## The surface and the starting design

The binder covers a mostly helical patch of AaRS-interacting multifunctional protein 3 from Brachycera, where greasy and aromatic side chains sit among glutamates, with an arginine at one edge and a short loop beside them. The target chain modelled here may be only one domain of the protein. No binding was measured for this document: the structures and the effects described are all computed predictions.

Target sequence: MCDVATVQKIANCLGVNPGKVQLNEEQVVTRTSGQKKSVAGFASILESLASESKSETAQNSRASREVEAQVYQWIEFSVLYVAPGSKDKYVSKQLLADFNKLFASKSYLVGHFITLADLAVYYAIYDLVKSLSPVDKEVYLNLSRWFDHLQNRADVHQGEPLLNFTTIYLHGWATGTHI

Starting minibinder, 72 residues: SKSRKITTIYLENENGDEMFAVIFSEEDDGDIKYIISVLLKKGGEIRDFRFSFKNASDEELLDFLKIFFEIN

Here is the predicted structure of the unmutated complex.
Amino acid sequence: MCDVATVQKIANCLGVNPGKVQLNEEQVVTRTSGQKKSVAGFASILESLASESKSETAQNSRASREVEAQVYQWIEFSVLYVAPGSKDKYVSKQLLADFNKLFASKSYLVGHFITLADLAVYYAIYDLVKSLSPVDKEVYLNLSRWFDHLQNRADVHQGEPLLNFTTIYLHGWATGTHI
Amino acid sequence: SKSRKITTIYLENENGDEMFAVIFSEEDDGDIKYIISVLLKKGGEIRDFRFSFKNASDEELLDFLKIFFEIN
């Protein structure tokens, strides 16, 4: 995914001025910031933003070479597989199941703290999660918990209405199932 | 895709230049397709690249990445 809006949202999460973010003639996202040379490519831009940021998320993303490698892997996975797969009827079901299994034992994608990996995947999967019925949100409970945890951060939701993860399904069950 | 394997490689040299490479491989009906994402931090610049290959060996991919890092 090479989305100007996603870069701008992640820059805001990191507390960094996004600068001028636009698509070039080849439809590749670019960033120009102050006196610095233009940077092209989603992963390169996120790396440049993190290097300018003093945020906890940026520091976590650069904590070690091992963490940096895993974060980069997730950023590229978000562009190559999550964003395109979220728009495909059959691939999206596999993505939801895979992330739900992954989050059964993890609170974050890399290590024990929020990183750029979580932000990249969050925005890449946002529309897919938004499209889920209440029943599906409960089927994918671990993914829903991770998503809801992230969206409750002010720097993540950025004033947008929160997606609803309440137990509407349980209300239907209560009227038909038990006391 | 029927199966997917992800491998990450890190290279550095004495000048402090660095490269991260992520190899995404997908096997489908006997054919192996590779997408290689490269993040190159060299000469004070950050650049990324993406390559596609079919039916390459692990040794061929690694040799390609080493040469790419050296030349660019």

On the target, the helices supply F42, A43, S44, E47, R65, E68, A69, Y72, Q73, E76, F77, V79, L80 and Y81, while K37, A40 and G41 lie in loops. The binder meets them with four strands. In the starting model, its F24 sat among E76, F77, L80 and Y81, its R50 paired with E76, its E18 paired with R65, and its D48 hydrogen-bonded to S44. Each mutant below changed the working design, meaning the best one so far.

## Mutant 1: I36->V + V38->I

Both edits fell on the binder's third strand and exchanged similar greasy side chains. I36 had no steady contact with the target. V38 held target Y72 through a backbone hydrogen bond.

Versus the working design, the I36->V + V38->I variant was probably the stronger binder, and it became the new working design. The listed contacts did not explain the gain: V36 still touched nothing steadily, and I38 kept the same backbone bond to Y72.

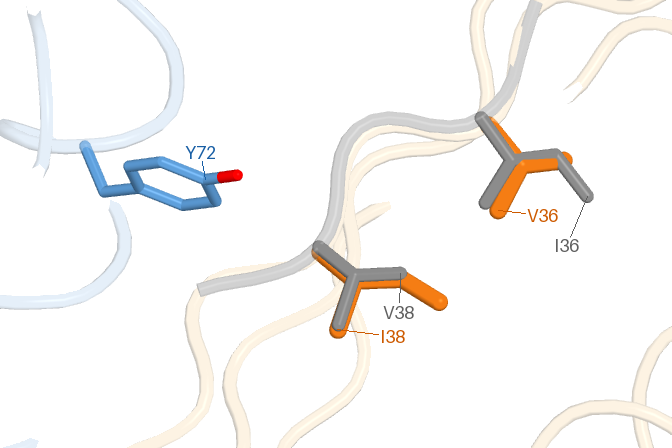
I36->V and V38->I near target Y72, with the old side chains in gray, the new ones in orange and the target in blue. Throughout, dashed lines are the polar contacts of just the one model drawn; the text goes by what most predictions agree on, which may be fewer bonds.

## Mutant 2: F24->M + S37->L + R50->E

F24, on strand 2, lay against target E76, F77, L80 and Y81. S37, on strand 3, hydrogen-bonded to E76. R50, on strand 4, formed a salt bridge with E76 and touched L80. The edits put a flexible greasy chain, a bulkier greasy chain and a negative charge in their places.

With F24->M + S37->L + R50->E made, binding to the target was likely to be far poorer, so the working design stayed. The model gave no trustworthy placement of this mutant, so no new contacts can be read. One plausible contributor is charge: E50 would bring a negative group towards E76, where a positive one had been.

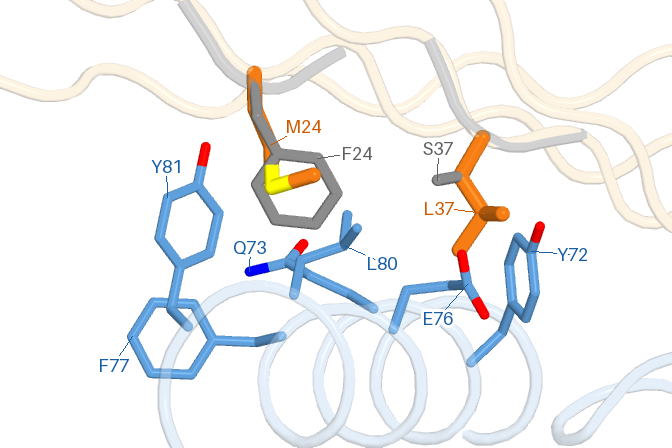
F24->M and S37->L, with the variant laid onto the earlier design's pose, near target Y72, Q73, E76, F77, L80 and Y81.

## Mutant 3: F24->Y + D48->H

F24 again filled the greasy area around F77, L80 and Y81. D48, on strand 4, sat against G41 and bonded to S44 through both its side chain and its backbone. Tyrosine adds a hydroxyl to the ring; histidine removes aspartate's full negative charge.

Relative to the working design, F24->Y + D48->H was predicted to make the interaction with the target much weaker, and it was not carried forward. Again the binder could not be placed reliably. The mutant perhaps suffered from a polar group in a greasy area, the loss of aspartate's bonds to S44, or both; the pair cannot be separated.

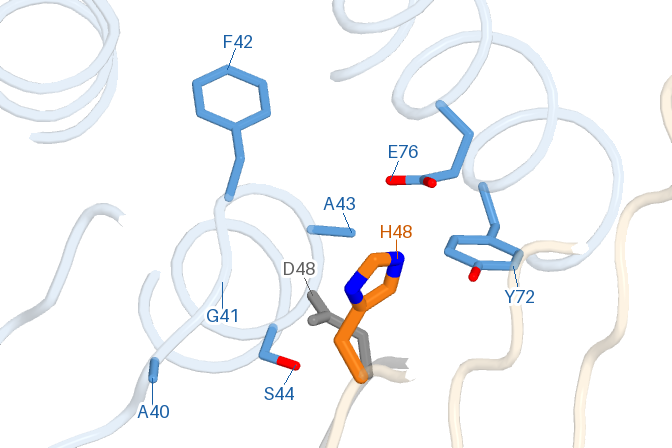
D48->H, with the variant laid onto the earlier design's pose, near target A40, G41, F42, A43, S44, Y72 and E76.

## Mutant 4: I38->V + R50->F

I38->V restored the starting residue at a position whose backbone bonded to Y72. R50->F replaced the positive partner of E76, which also touched L80, with an uncharged aromatic ring.

Versus the working design, the I38->V + R50->F variant was probably a far weaker binder, and the working design stood. V38 kept its backbone bond to Y72. F50 made only a marginal contact with L80 and could not pair with E76, and neighboring S37 lost its hydrogen bond to E76 as well. Leaving that glutamate without its partners is a likely reason for the drop.

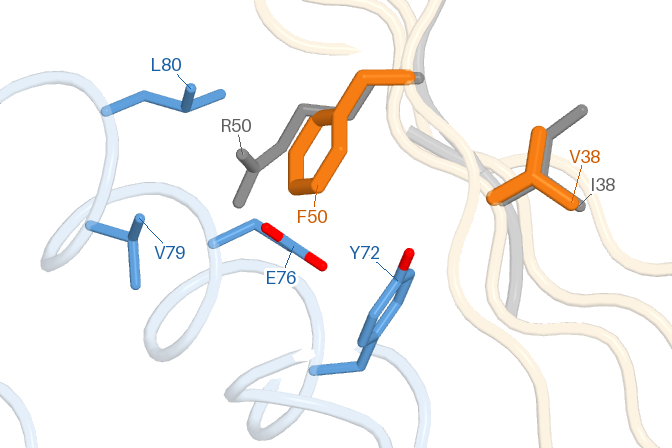
R50->F and I38->V near target Y72, E76, V79 and L80.

## Mutant 5: Y10->F + E18->N + V22->A

Y10, on strand 1, hydrogen-bonded to target R65 and lay against it. E18, on strand 2, formed a salt bridge with the same arginine. V22, also on strand 2, touched Y72 and Q73. The edits removed a hydroxyl, a charge and some greasy bulk.

With Y10->F + E18->N + V22->A made, binding to the target was likely to be far poorer; the mutant was dropped. F10 still lay against R65 but without the hydrogen bond, N18 hardly reached it, and A22 kept Y72 while losing Q73. D48 also lost its contact with G41. The weaker hold on positively charged R65 probably mattered, though the smaller residue at 22 may have contributed.

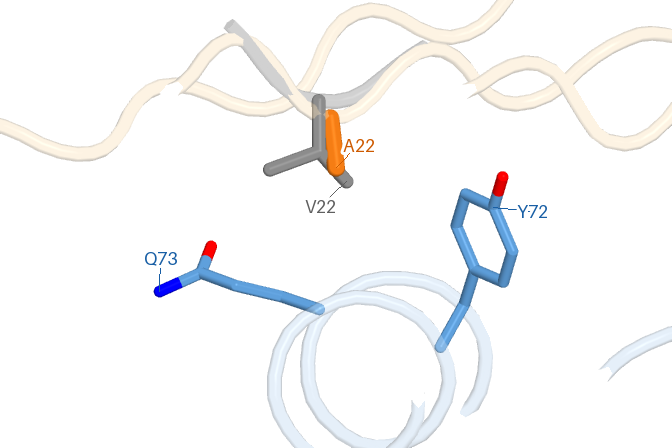
V22->A near target Y72 and Q73.

## Mutant 6: F24->I + E45->L + I46->L

F24 kept its place among E76, F77, L80 and Y81. On strand 4, E45 formed a salt bridge with target K37, and I46 touched S44 and E47. Here the aromatic ring gave way to a smaller branched chain, the charge to a greasy one, and isoleucine to its isomer.

Relative to the working design, F24->I + E45->L + I46->L was predicted to make the interaction with the target much weaker, and the working design was kept. The binder settled in a different pose: I24 touched A69, L46 met W74, F77 and D98, and L45 came only loosely near D98 and K101. Because the whole binder had moved, the result cannot be pinned on one side chain.

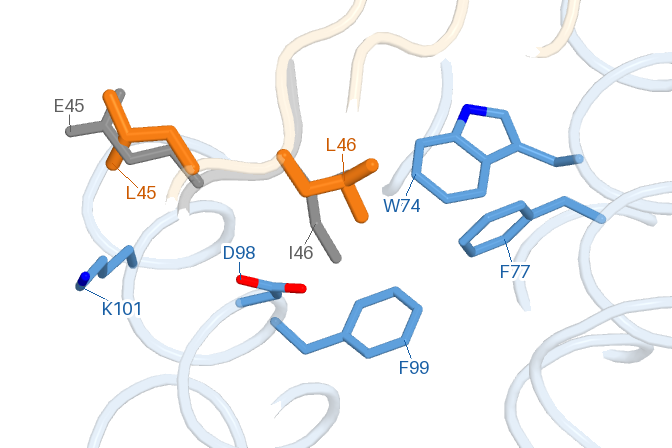
I46->L and E45->L, with the old binder laid onto the new pose, near target W74, F77, D98, F99 and K101.

## Mutant 7: E12->D + F24->I + S37->G

E12, at the end of strand 1, made a slight contact with R65. F24 held its four target neighbors, and S37 hydrogen-bonded to E76. The edits shortened an acid, replaced the ring with isoleucine and removed the serine side chain.

Versus the working design, the E12->D + F24->I + S37->G variant was probably a far weaker binder, and nothing was carried forward. I24 reached only Y81, D12 had no steady contact, and G37 bonded to Y72 through its backbone but no longer to E76. I35 gained contact with L80. Isoleucine's smaller greasy surface offers a likely partial explanation.

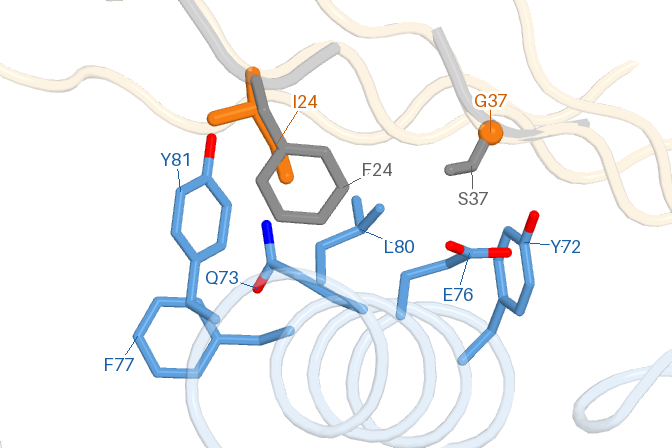
F24->I and S37->G near target Y72, Q73, E76, F77, L80 and Y81.

## Mutant 8: I6->L + F24->W

I6, on strand 1, touched target Q73 and F77, close to the area filled by F24. One edit rearranged a greasy chain without changing its size much; the other installed a larger aromatic.

With I6->L + F24->W made, binding to the target was likely to be far poorer, so the working design remained. No dependable pose emerged. Tryptophan may have been too bulky for the space phenylalanine had filled, but the I6 edit cannot be excluded.

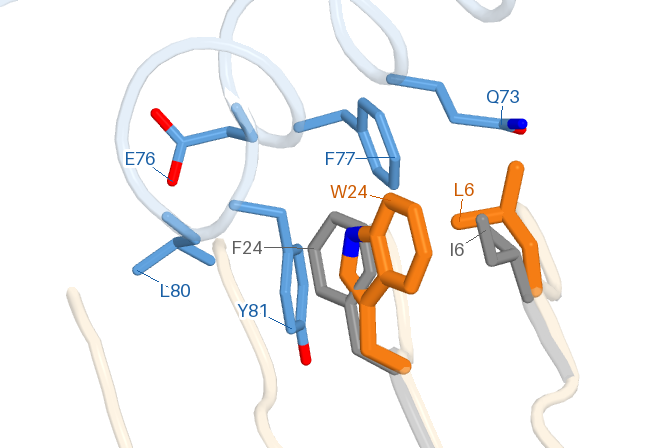
F24->W and I6->L, with the variant laid onto the earlier design's pose, near target Q73, E76, F77, L80 and Y81.

## Mutant 9: F24->W + D48->I + R50->A

This mutant combined the larger aromatic at 24 with two losses of charge: D48, which bonded to S44, became isoleucine, and R50, which paired with E76, became alanine.

Relative to the working design, F24->W + D48->I + R50->A was predicted to make the interaction with the target weaker, and it was set aside. The binder adopted another pose, with W24 against E68, A69 and Y72, I48 against W74, and A50 against Q70. Neither replacement on strand 4 could restore the lost polar bonds, a probable part of the cost.

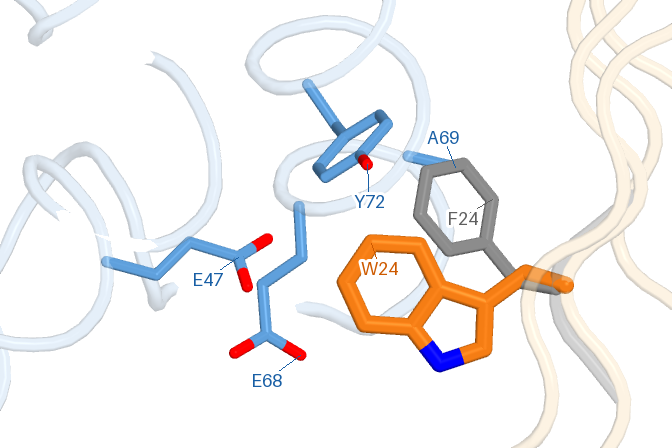
F24->W, with the old binder laid onto the new pose, near target E47, E68, A69 and Y72.

## Mutant 10: E26->I + L39->R

E26, on strand 2, only grazed Y81. L39, on strand 3, lay against E47 and Y72 and bonded to Y72 through its backbone. Arginine at 39 would place a positive charge beside E47.

Versus the working design, the E26->I + L39->R variant was probably the weaker binder, and the working design stood. R39 did form a salt bridge with E47, and its side chain bonded to the backbone of A43. However, its backbone bond to Y72 disappeared, K41 lost its salt bridge with E47, E45 lost K37, and I46 lost S44. I26 had no steady contact, while I35 gained L80. The new arginine probably competed with K41 for the same glutamate.

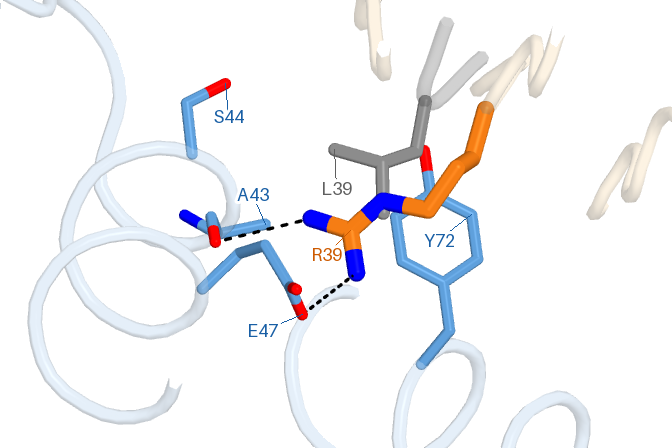
L39->R near target A43, S44, E47 and Y72.

## Mutant 11: E26->R + I38->W

E26 still made only its slight contact with Y81, and I38 held Y72 by a backbone hydrogen bond. The edits reversed a charge and introduced a much larger side chain.

With E26->R + I38->W made, binding to the target was likely to be far poorer; neither edit was kept. The model did not settle on a credible pose. Tryptophan's bulk on strand 3 is one possible cause, but the two edits were never separated.

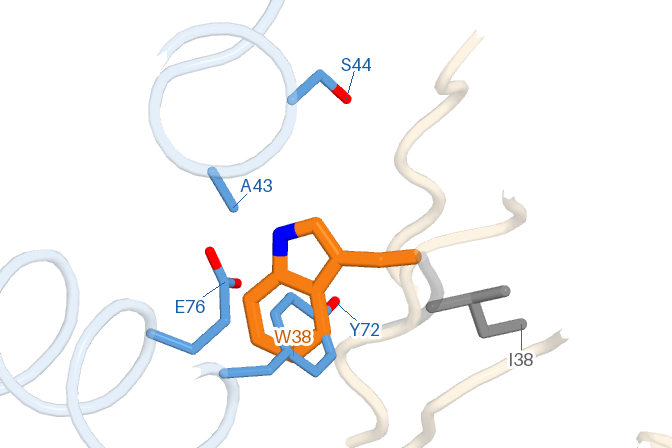
I38->W, with the variant laid onto the earlier design's pose, near target A43, S44, Y72 and E76.

## Mutant 12: A21->G + E26->D + I46->V

A21, on strand 2, had no steady target contact. E26 grazed Y81, and I46 touched S44 and E47. All three edits made the side chain smaller, and E26->D kept the negative charge.

Relative to the working design, A21->G + E26->D + I46->V was predicted to make the interaction with the target stronger, and it became the new working design. D26 hydrogen-bonded to Y81 and lay against it, while V46 kept both S44 and E47. Nearby, L39 exchanged its contact with E47 for one with A43, and K41 came up against E47. The new bond to Y81 is a reasonable explanation, but the three edits share the credit.

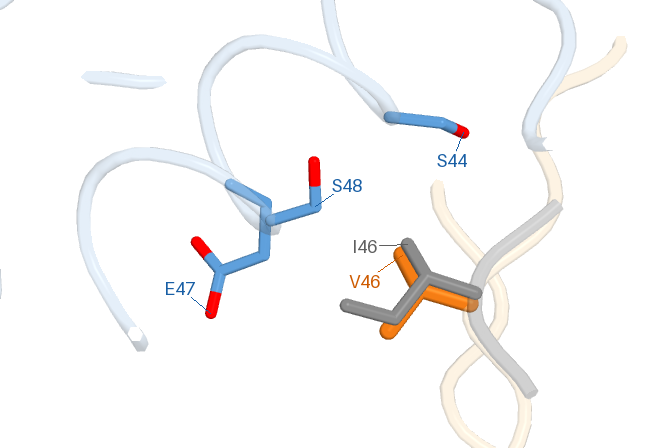
I46->V near target S44, E47 and S48.

## Mutant 13: R4->I + F20->Y + R47->L

R4, on strand 1, lay against F77 and Y81. F20, on strand 2, covered E68, A69 and Y72. R47, on strand 4, had a faint contact with S44. Two positive charges became greasy, and F20 gained a hydroxyl.

Versus the working design, the R4->I + F20->Y + R47->L variant was probably the weaker binder, so the working design was retained. Y20 kept its neighbors and added a hydrogen bond to E68. Against that, I4 kept only Y81, D26 lost Y81 entirely, and D48 lost its backbone bond to S44 and came near E76, which is also negative. L47 changed little, and L39 gained S44. The added bond seemingly did not repay these losses.

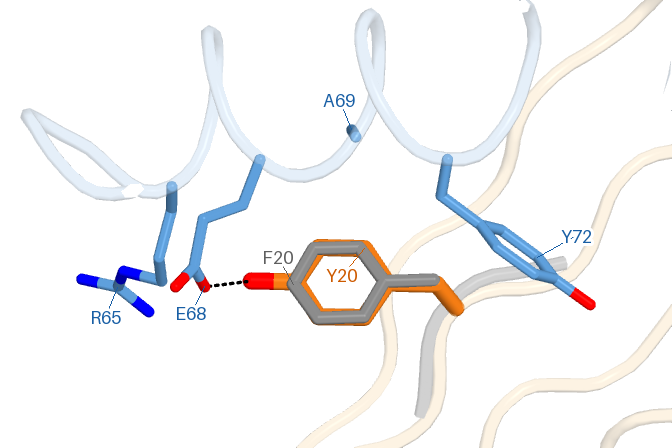
F20->Y near target R65, E68, A69 and Y72.

## Mutant 14: I9->V + A56->R + I71->N

I9 on strand 1, A56 in a loop and I71 in the binder's helix all lacked steady contact with the target. The edits trimmed one greasy chain, added a positive charge and swapped a greasy chain for a polar one.

With I9->V + A56->R + I71->N made, binding to the target was likely to be comparable, and the working design was left unchanged. None of the new residues touched the target steadily, which fits the small effect.

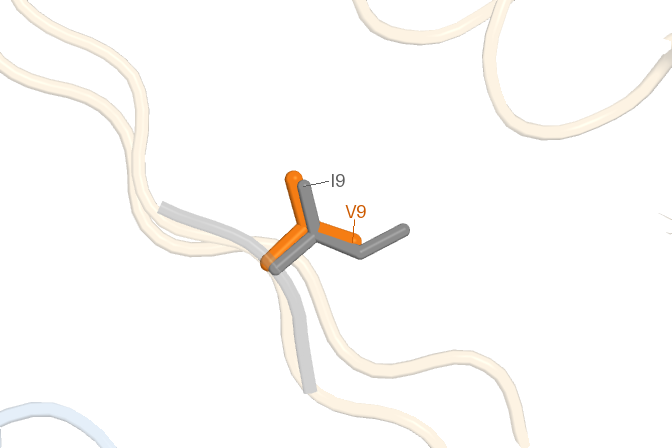
I9->V, with no target residue close enough to be drawn.

## Mutant 15: R4->A + F20->Y + V22->F

R4 and F20 held the contacts described for mutant 13, and V22 touched Y72 and Q73. The edits cut R4 back to a methyl group, added a hydroxyl at 20 and enlarged 22 to an aromatic ring.

Relative to the working design, R4->A + F20->Y + V22->F was predicted to make the interaction with the target much weaker, and it was not adopted. Y20 bonded to E68 but lost Y72. F22 kept its neighbors and added E76, while A4 had only a faint contact with Y81. T8 lost A69, D26 lost Y81, and D48 again came near E76. The larger ring at 22 may have disturbed its surroundings, though the contacts cannot isolate it.

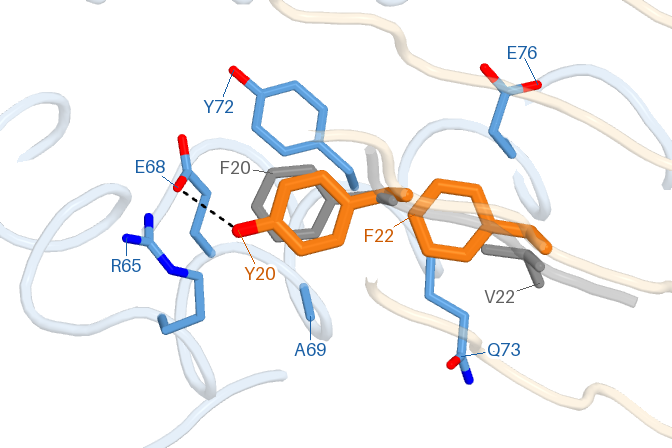
F20->Y and V22->F near target R65, E68, A69, Y72, Q73 and E76.

## Mutant 16: S37->E + L39->Y + D48->S

S37 hydrogen-bonded to E76 and touched Y72. L39 lay against A43 and Y72, with its backbone bonded to Y72. D48 touched G41 and bonded to S44 and to the backbone of A43. The edits added a negative charge, a polar aromatic and a smaller, uncharged polar group.

Versus the working design, the S37->E + L39->Y + D48->S variant was probably a far weaker binder, and the working design stayed in place. No reliable pose was found. Repulsion between E37 and target E76 is a likely contributor, among three edits that cannot be told apart.

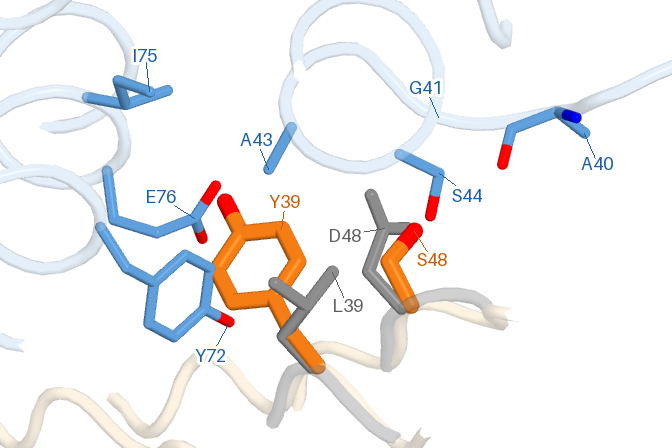
D48->S and L39->Y, with the variant laid onto the earlier design's pose, near target A40, G41, A43, S44, Y72, I75 and E76.

## The final design

The best design overall was mutant 12, which also carried the edits of mutant 1. It was predicted to bind far better than the starting design.

Final sequence: SKSRKITTIYLENENGDEMFGVIFSDEDDGDIKYIVSILLKKGGEVRDFRFSFKNASDEELLDFLKIFFEIN

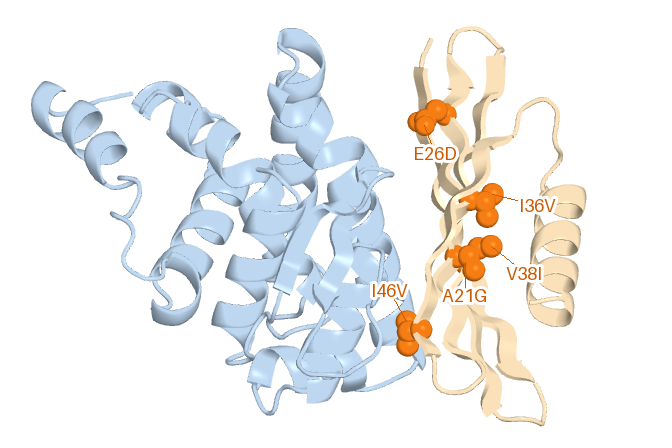
The whole final complex, with the target in pale blue, the binder in pale orange and the side chains that differ from the start as orange spheres.

## What this target wants from a binder

The predictions favor a phenylalanine at binder position 24, set among target E76, F77, L80 and Y81. Methionine, tyrosine, isoleucine and tryptophan all appeared in weaker mutants, though always alongside other edits. I6 supports the same greasy area. Nearby, E76 favors R50 and the small, polar S37; every mutant that changed either one was predicted to be weaker, and a negative charge there looks especially unwise.

At the loop end, D48 suits S44 and the backbone of A43, and histidine, isoleucine and serine all came with losses. At the opposite edge, Y10 and E18 suit positively charged R65. Between them, F20, V22 and L39 favor greasy side chains of about their present size. Extra polar bonds from Y20 or R39 did not bring a predicted gain, so a new bond should be weighed against the contacts it disturbs.

Aspartate at 26, within reach of Y81, and valine at 46 both belong to the best design, but they arrived together with A21->G, so their separate worth is unknown. Isoleucine at 38 is likewise favored only as part of a pair. Positions away from the target seem more tolerant, as mutant 14 suggests, but lack of contact does not guarantee lack of effect.